# Changing a nanobody against a NifU C-terminal domain protein

The target is a bacterial NIF system FeS cluster assembly NifU C-terminal domain-containing protein.

Target sequence: MREKVVNALNRVRPYLQNDGGDIDLIEITDDMTVKVKLTGACHGCPYAMQTLRAGVEQAIIQEVPEIRHVISA

Starting nanobody, numbered sequentially along the chain: QVQLQESGGGLVQAGGSLRLSCAASGRTFGIVAMGWFRKAPGKEREFVAAIIWRDGSIYYADSVKGRFAFSRDNAKNTVYLQMNSLKPEDTAVYYCVALVVATDSDGYPGLGKYWGQGTQVTVSS

Folding the sequences together gives this model.
Amino acid sequence: MREKVVNALNRVRPYLQNDGGDIDLIEITDDMTVKVKLTGACHGCPYAMQTLRAGVEQAIIQEVPEIRHVISA
Amino acid sequence: QVQLQESGGGLVQAGGSLRLSCAASGRTFGIVAMGWFRKAPGKEREFVAAIIWRDGSIYYADSVKGRFAFSRDNAKNTVYLQMNSLKPEDTAVYYCVALVVATDSDGYPGLGKYWGQGTQVTVSS
Repeated sequence: MREKVVNALNRVRPYLQNDGGDIDLIEITDDMTVKVKLTGACHGCPYAMQTLRAGVEQAIIQEVPEIRHVISA
Repeated sequence: QVQLQESGGGLVQAGGSLRLSCAASGRTFGIVAMGWFRKAPGKEREFVAAIIWRDGSIYYADSVKGRFAFSRDNAKNTVYLQMNSLKPEDTAVYYCVALVVATDSDGYPGLGKYWGQGTQVTVSS
């Protein structure tokens, strides 16, 4: 489980780094929520954080269907 | 691969209105979000409005709230930006953008950002 999530995160990381950001795995909870730390990007632009979170979530769930949600810490 | 086609730009007097359209074509099933950015001469490109496709949440830049209205047509993968009470400060090239989950050549999902070619909006005083 954790290995699959890490692999999926690594596949989206280049997109985030190309945009000046990064992503780190914090934990995977018992209810199958993935907590991540999204760094960089535009401050004061709430759309940036929400669009990135939604994109990461859809990409991770497509590869690891057991995951329920991805949240940003 | 997603292609974006903007339309609806033009010249309008201050206080006037325009409606921009952006149609997405190609591999559109993985669209996560669509939105608009604008670039004015001498300024950084700035966010205007966006929608998260799955839940329908819409976000606006503070400078356009109450004047611009974002909408979509799910069946046509098209978004619209109704721009009312236009000001000279709204003059810019407006770009449609899409964030898409797409499978790469190795079969793994990734993220891609796709931009239209832009449409000019000019607001005269």

Every structure and every shift in binding described here is computed by a model, and none is measured.

## Step 1: T to R at position 103

The binder's T103, in CDR3, only grazes target Q62. With arginine there, predicted affinity is essentially unchanged, and the starting design remains the baseline.

R103 forms a salt bridge with target E63, while binder P109 loses contact with target Q62. The two effects may cancel, or the charge pair may gain little over interacting with water.

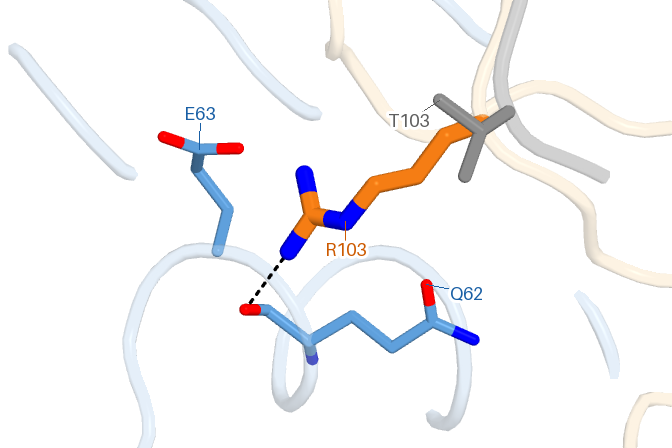
T to R at position 103, with the old side chain in gray, the new one in orange, and target Q62 and E63 in blue. Here and below, any dashes link polar atoms that lie close in one sampled model; the description keeps to bonds found in a majority of the models.

## Step 2: G to V at position 110

G110, also in CDR3, has no stable contact with the target. Valine brings a predicted gain and joins the baseline.

V110 rests against target R11. Elsewhere, binder D104 gains a salt bridge to R11 and the backbone of binder G30 hydrogen-bonds to target Q58, although binder P109 leaves target Q62. Valine adds nonpolar surface and is less flexible than glycine, so it may help settle the loop.

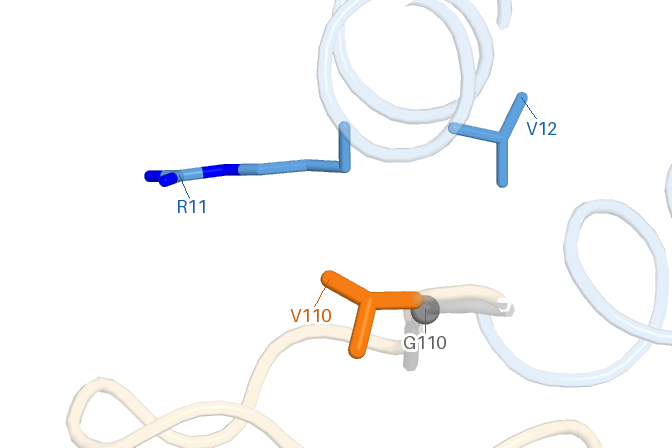
G to V at position 110, with target R11 and V12.

## Step 3: R to K at position 54 and S to T at position 57

In CDR2, R54 forms a salt bridge with target E57, while S57 makes no lasting contact. The double change is superior by the score, and both substitutions are carried forward.

Neither K54 nor T57 holds a steady contact, so the salt bridge is evidently dispensable. Binder Y59 now reaches target P46, and binder P109 regains target Q62. The benefit may be an indirect adjustment of the fit, and it cannot be assigned to either change alone.

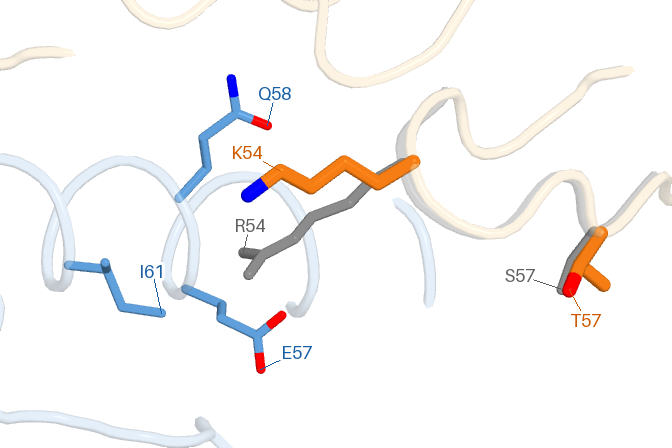
R to K at position 54 and S to T at position 57, with target E57, Q58 and I61.

## Step 4: V to G at position 101

V101 in CDR3 lies against Q58 and A59 on a target helix. Predicted affinity falls sharply with glycine, so valine stays.

The model cannot place this variant reliably, leaving no new contacts to read. Removing the side chain probably strips nonpolar cover from the helix and loosens the loop.

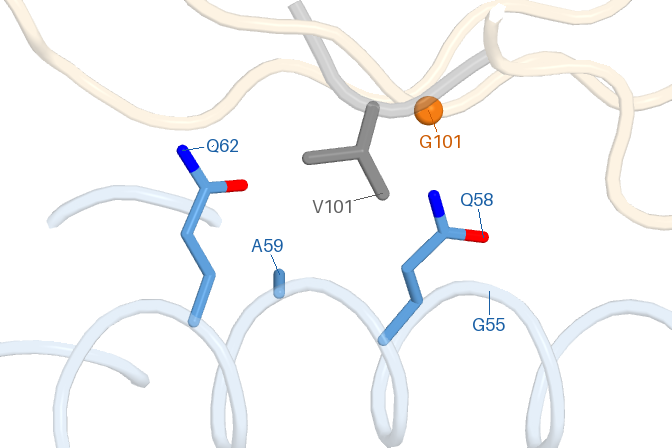
V to G at position 101, with target G55, Q58, A59 and Q62.

## Step 5: L to G at position 99

The binder's L99, in CDR3, contacts both Y15 and T51 of the target. Glycine causes a large predicted loss and is dropped.

No dependable bound arrangement emerges. Leucine links two stretches of the target that lie far apart in sequence, and glycine would plausibly leave a hollow between them.

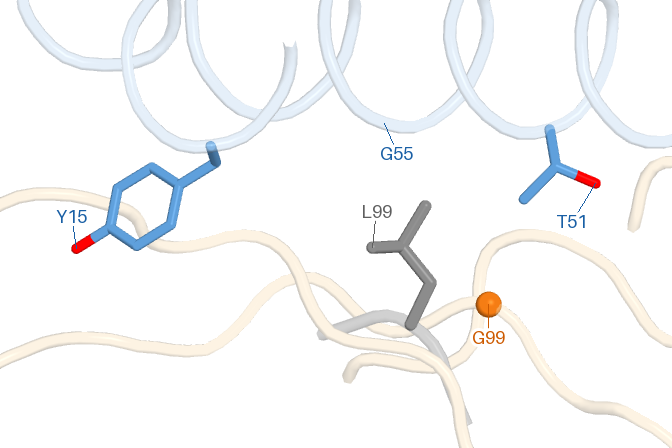
L to G at position 99, with target Y15, T51 and G55.

## Step 6: V to I at position 110 and L to P at position 111

Binder V110 touches target R11, and its neighbour L111 nestles among target V12, Y15 and G55. The pair of changes is far inferior by the score, and the baseline stands.

The binding geometry becomes uncertain. Proline is the likelier culprit, since it restricts the backbone and lacks leucine's reach, but this step does not separate it from the isoleucine.

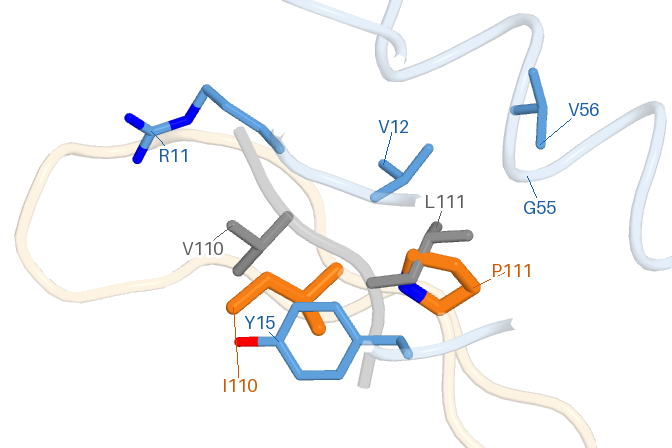
V to I at position 110 and L to P at position 111, with target R11, V12, Y15 and G55.

## Step 7: A to L at position 33

A33 in CDR1 sets its methyl group against target T51. Leucine produces a steep predicted loss, so alanine is kept.

The model finds no convincing way to seat the variant. Where a methyl group already reaches the target, there is probably no room for leucine.

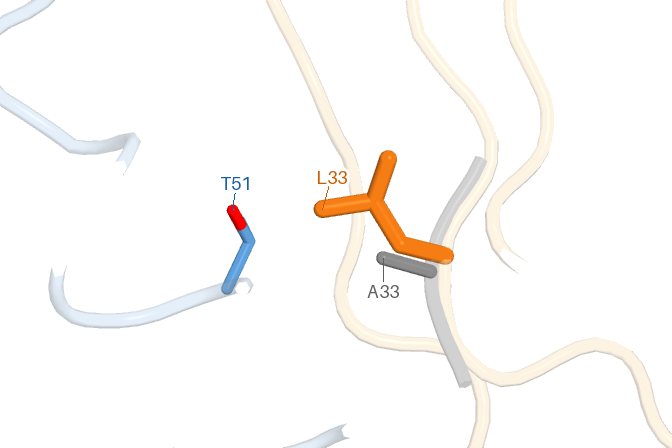
A to L at position 33, with target T51.

## Step 8: P to D at position 109

The ring of P109, in CDR3, lies on target A59, Q62 and E63. With aspartate, predicted affinity falls a long way, and proline remains.

There is no trustworthy structure for this complex. Aspartate would bring a negative charge near target E63 and remove a ring that may shape the loop, and either effect could be costly.

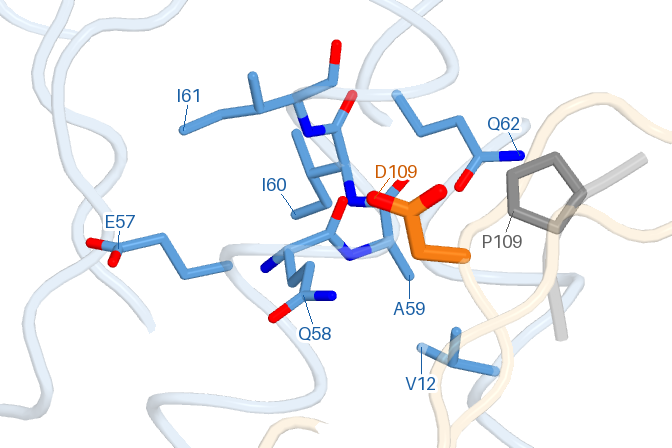
P to D at position 109, overlaid on the earlier design's pose, with target residues including V12, A59 and Q62.

## Step 9: Y to P at position 59 and L to V at position 111

Y59 in CDR2 covers target P46, Y47 and Q50, while L111 in CDR3 meets target V12, Y15 and G55. The result is a large predicted loss, and neither change is kept.

The variant's placement is unresolved. Both changes shrink side chains at separate patches, and proline could also disturb the strand around position 59. Their shares of the loss are unknown.

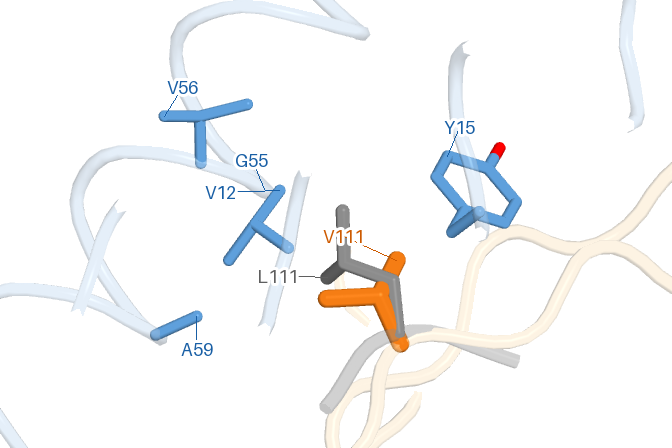
L to V at position 111, with target V12, Y15, G55, V56 and A59.

## Step 10: G to S at position 30

G30 in CDR1 hydrogen-bonds to target Q58 through its backbone. Predicted affinity rises with serine, and this variant becomes the baseline.

S30 also hydrogen-bonds to Q58, while binder A33 loses its contact with target T51. A small hydroxyl-bearing residue suits the amide of glutamine, and serine may also steady a loop that glycine leaves flexible.

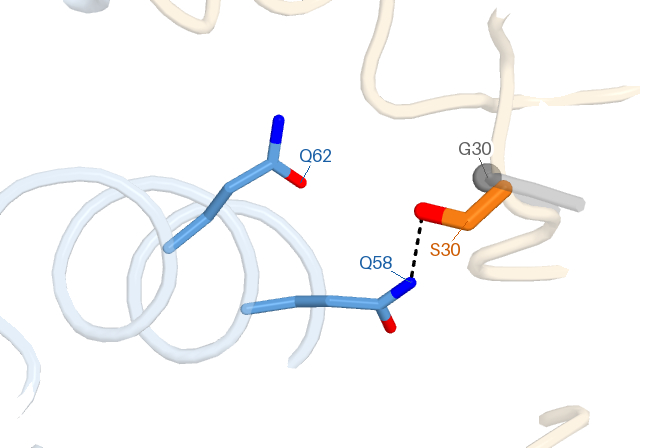
G to S at position 30, with target Q58 and Q62.

## Step 11: V to A at position 32 and L to A at position 99

V32 in CDR1 fits against target A54, G55 and Q58, and binder L99 spans target Y15 and T51. The double alanine variant is much inferior by the score and is set aside.

Each alanine only skims the former partners, and binder A33 returning to target T51 does not compensate. The small A54 and G55 leave a shallow surface that the binder probably has to fill, although the two changes cannot be weighed separately here.

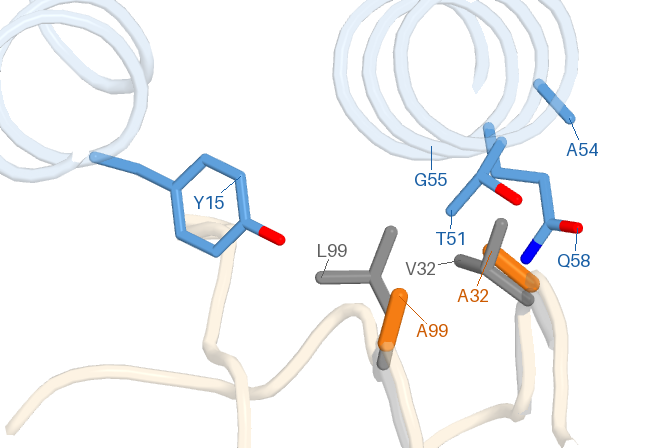
V to A at position 32 and L to A at position 99, with target Y15, T51, A54, G55 and Q58.

## Step 12: T to S at position 103

Binder T103 still makes only glancing contact with target Q62. Serine leaves predicted affinity about level, and the baseline keeps threonine.

S103 has no persistent target partner. Since arginine also makes little difference, this position appears to contribute little to the interface.

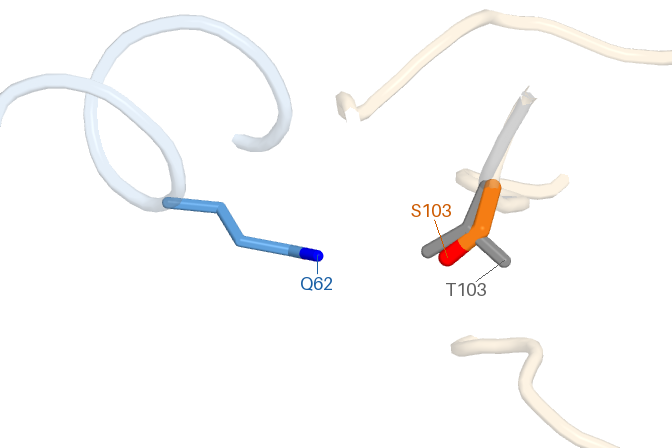
T to S at position 103, with target Q62.

## Step 13: L to Y at position 99 and V to D at position 110

Binder L99 contacts target Y15 and T51, while binder V110 now only brushes target R11. Together the changes give a predicted loss and are not adopted.

Y99 keeps T51 but loses Y15, and binder S30 loses its hydrogen bond to target Q58. D110 stays at the fringe of R11 without forming a salt bridge, so nearby opposite charges need not pair. Tyrosine may fit the space poorly, though the aspartate could also contribute.

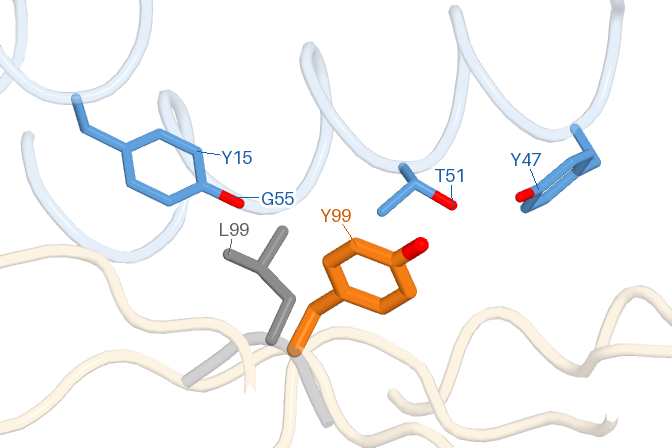
L to Y at position 99, with target Y15, Y47, T51 and G55.

## Step 14: Y to I at position 59 and L to P at position 99

Binder Y59 lies across target P46, Y47 and Q50, and binder L99 sits by target Y15 and T51. By the score, the variant roughly ties with the baseline, which is retained.

I59 holds Y47 and Q50, while P99 lightly touches Y15, Y47 and T51. Binder V110 settles onto target R11, and the bond from binder S30 to target Q58 disappears. The contacts do not readily explain the tie. Proline's nonpolar ring may partly stand in for leucine, or one change may offset the other.

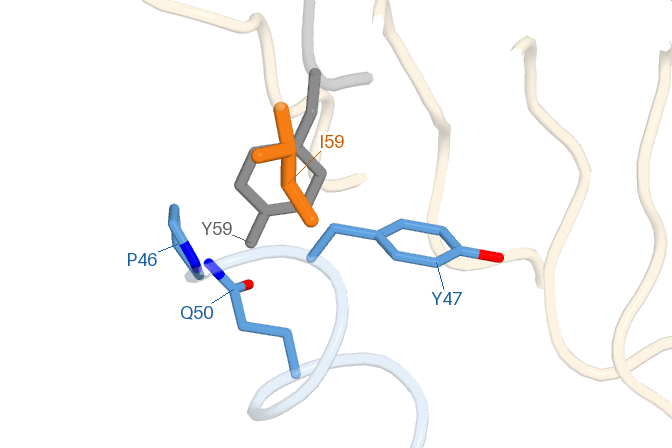
Y to I at position 59, with target P46, Y47 and Q50.

## Step 15: Y to W at position 108

Y108 in CDR3 leans on target R11 and E63. Tryptophan is inferior by the score, so tyrosine stays.

W108 keeps both partners and adds target N7 and A8. Binder D104 and D106 gain salt bridges to R11, while binder P109 loses target Q62. The richer set of contacts does not account for the loss, though the larger ring might displace the loop.

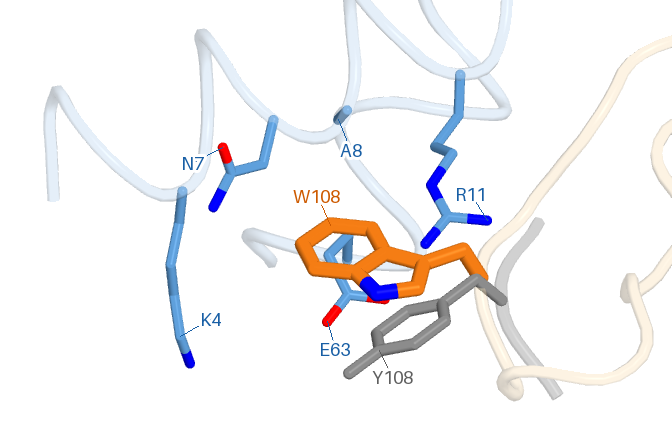
Y to W at position 108, with target K4, N7, A8, R11 and E63.

## Step 16: V to D at position 101

Binder V101 continues to cover target Q58 and A59. Aspartate brings a severe predicted loss and is discarded.

The model gives no reliable bound structure. A carboxylate pressed against the methyl group of A59 would probably shed water without finding a compensating charge.

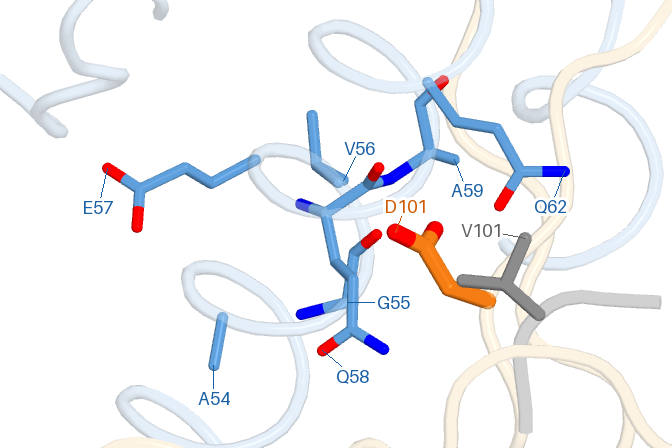
V to D at position 101, overlaid on the earlier design's pose, with target residues including G55, Q58, A59 and Q62.

## Step 17: V to L at position 101

The same valine, against target Q58 and A59, now becomes leucine. Predicted affinity falls, though less than with glycine or aspartate, and the baseline is unchanged.

L101 retains both contacts, but binder S30 no longer hydrogen-bonds to Q58. Nonpolar character seems to suit this site, while the extra length may disturb the glutamine that CDR1 also uses.

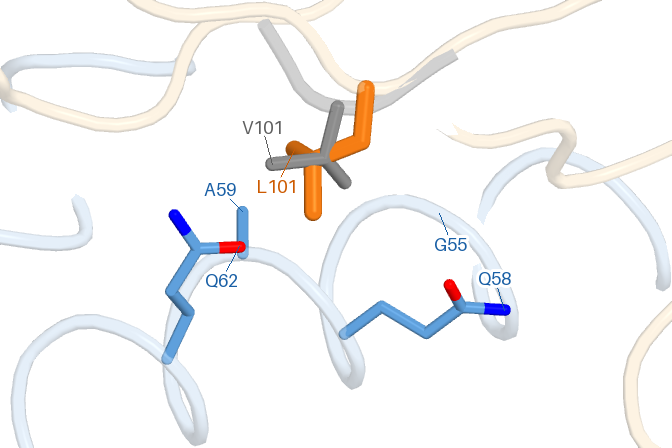
V to L at position 101, with target G55, Q58, A59 and Q62.

## Step 18: L to K at position 99

Binder L99, between target Y15 and T51, is changed to lysine. This gives a predicted loss, and leucine is kept.

K99 hydrogen-bonds to T51 but gives up the packing against Y15. The new bond probably does not repay the lost nonpolar contact and the cost of partly burying a charge.

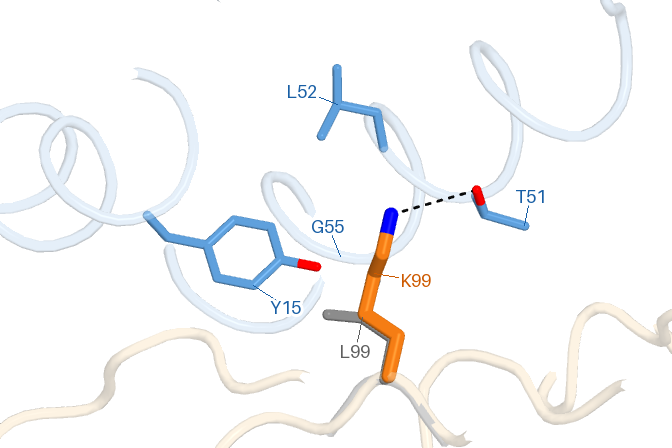
L to K at position 99, with target Y15, T51, L52 and G55.

## Step 19: I to L at position 31 and L to V at position 111

I31 in CDR1 makes a backbone hydrogen bond to target Q58, and binder L111 contacts target V12, Y15 and G55. Predicted affinity falls steeply, and neither change is carried forward.

L31 preserves the backbone bond, and binder A33 regains target T51. V111 touches V12 and Y15 but no longer reaches G55. That shortfall is a plausible cause, although position 111 is never changed alone.

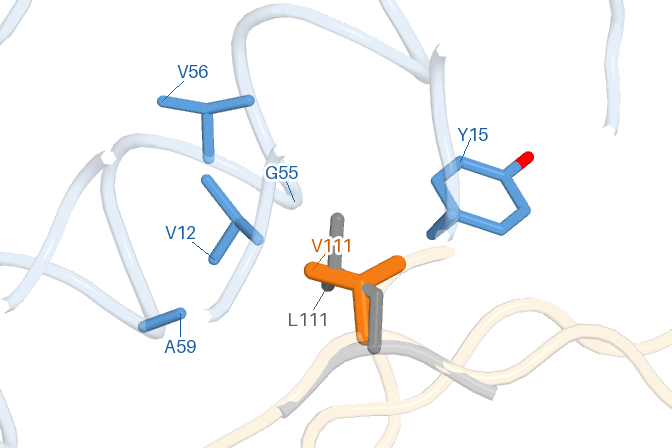
L to V at position 111, with target V12, Y15, G55, V56 and A59.

## The final design

The best design is the baseline set in step 10, which is far superior to the start by the score. It carries G to S at position 30, R to K at position 54, S to T at position 57 and G to V at position 110. Its interface is predicted with moderate confidence.

Final sequence: QVQLQESGGGLVQAGGSLRLSCAASGRTFSIVAMGWFRKAPGKEREFVAAIIWKDGTIYYADSVKGRFAFSRDNAKNTVYLQMNSLKPEDTAVYYCVALVVATDSDGYPVLGKYWGQGTQVTVSS

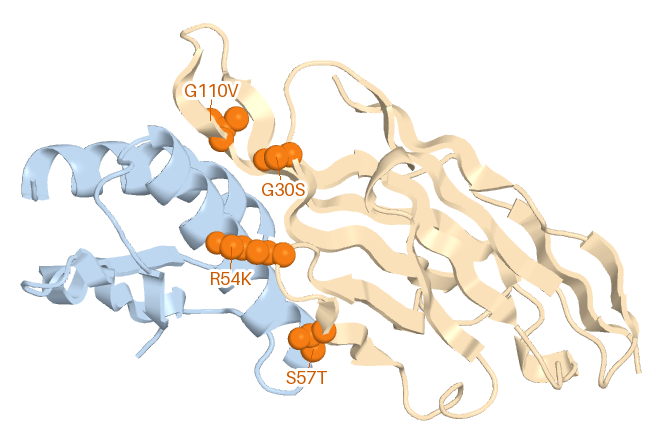
The whole final complex, with the target in pale blue, the binder in pale orange and the side chains that differ from the start as orange spheres.

## What this target wants from a binder

The predictions favor closely sized nonpolar side chains against the target's helices. In CDR3, that means leucine at 99 for target Y15 and T51, valine at 101 for target Q58 and A59, and proline at 109 for target A59, Q62 and E63. Binder V32 and L111, which both meet target G55, also appear important, though that evidence comes from paired changes. Target Y47 is surrounded by binder F37, F47, A50 and Y59, of which only Y59 is varied here.

Around this core, the model prefers binder serine at 30 beside target Q58, valine over glycine at 110, and tyrosine over tryptophan at 108. Binder K54 and T57 are favored as a pair, and position 103 accepts threonine, serine or arginine.

The predictions argue against glycine at binder positions 99 and 101, the charged residues tried at 99, 101 and 109, and extra bulk at 33 and 101. Every variant that shortens binder L111 shows a large predicted loss. Added salt bridges are a poor guide on their own, and the predicted gains all come from modest changes at the edge that leave the core residues in place.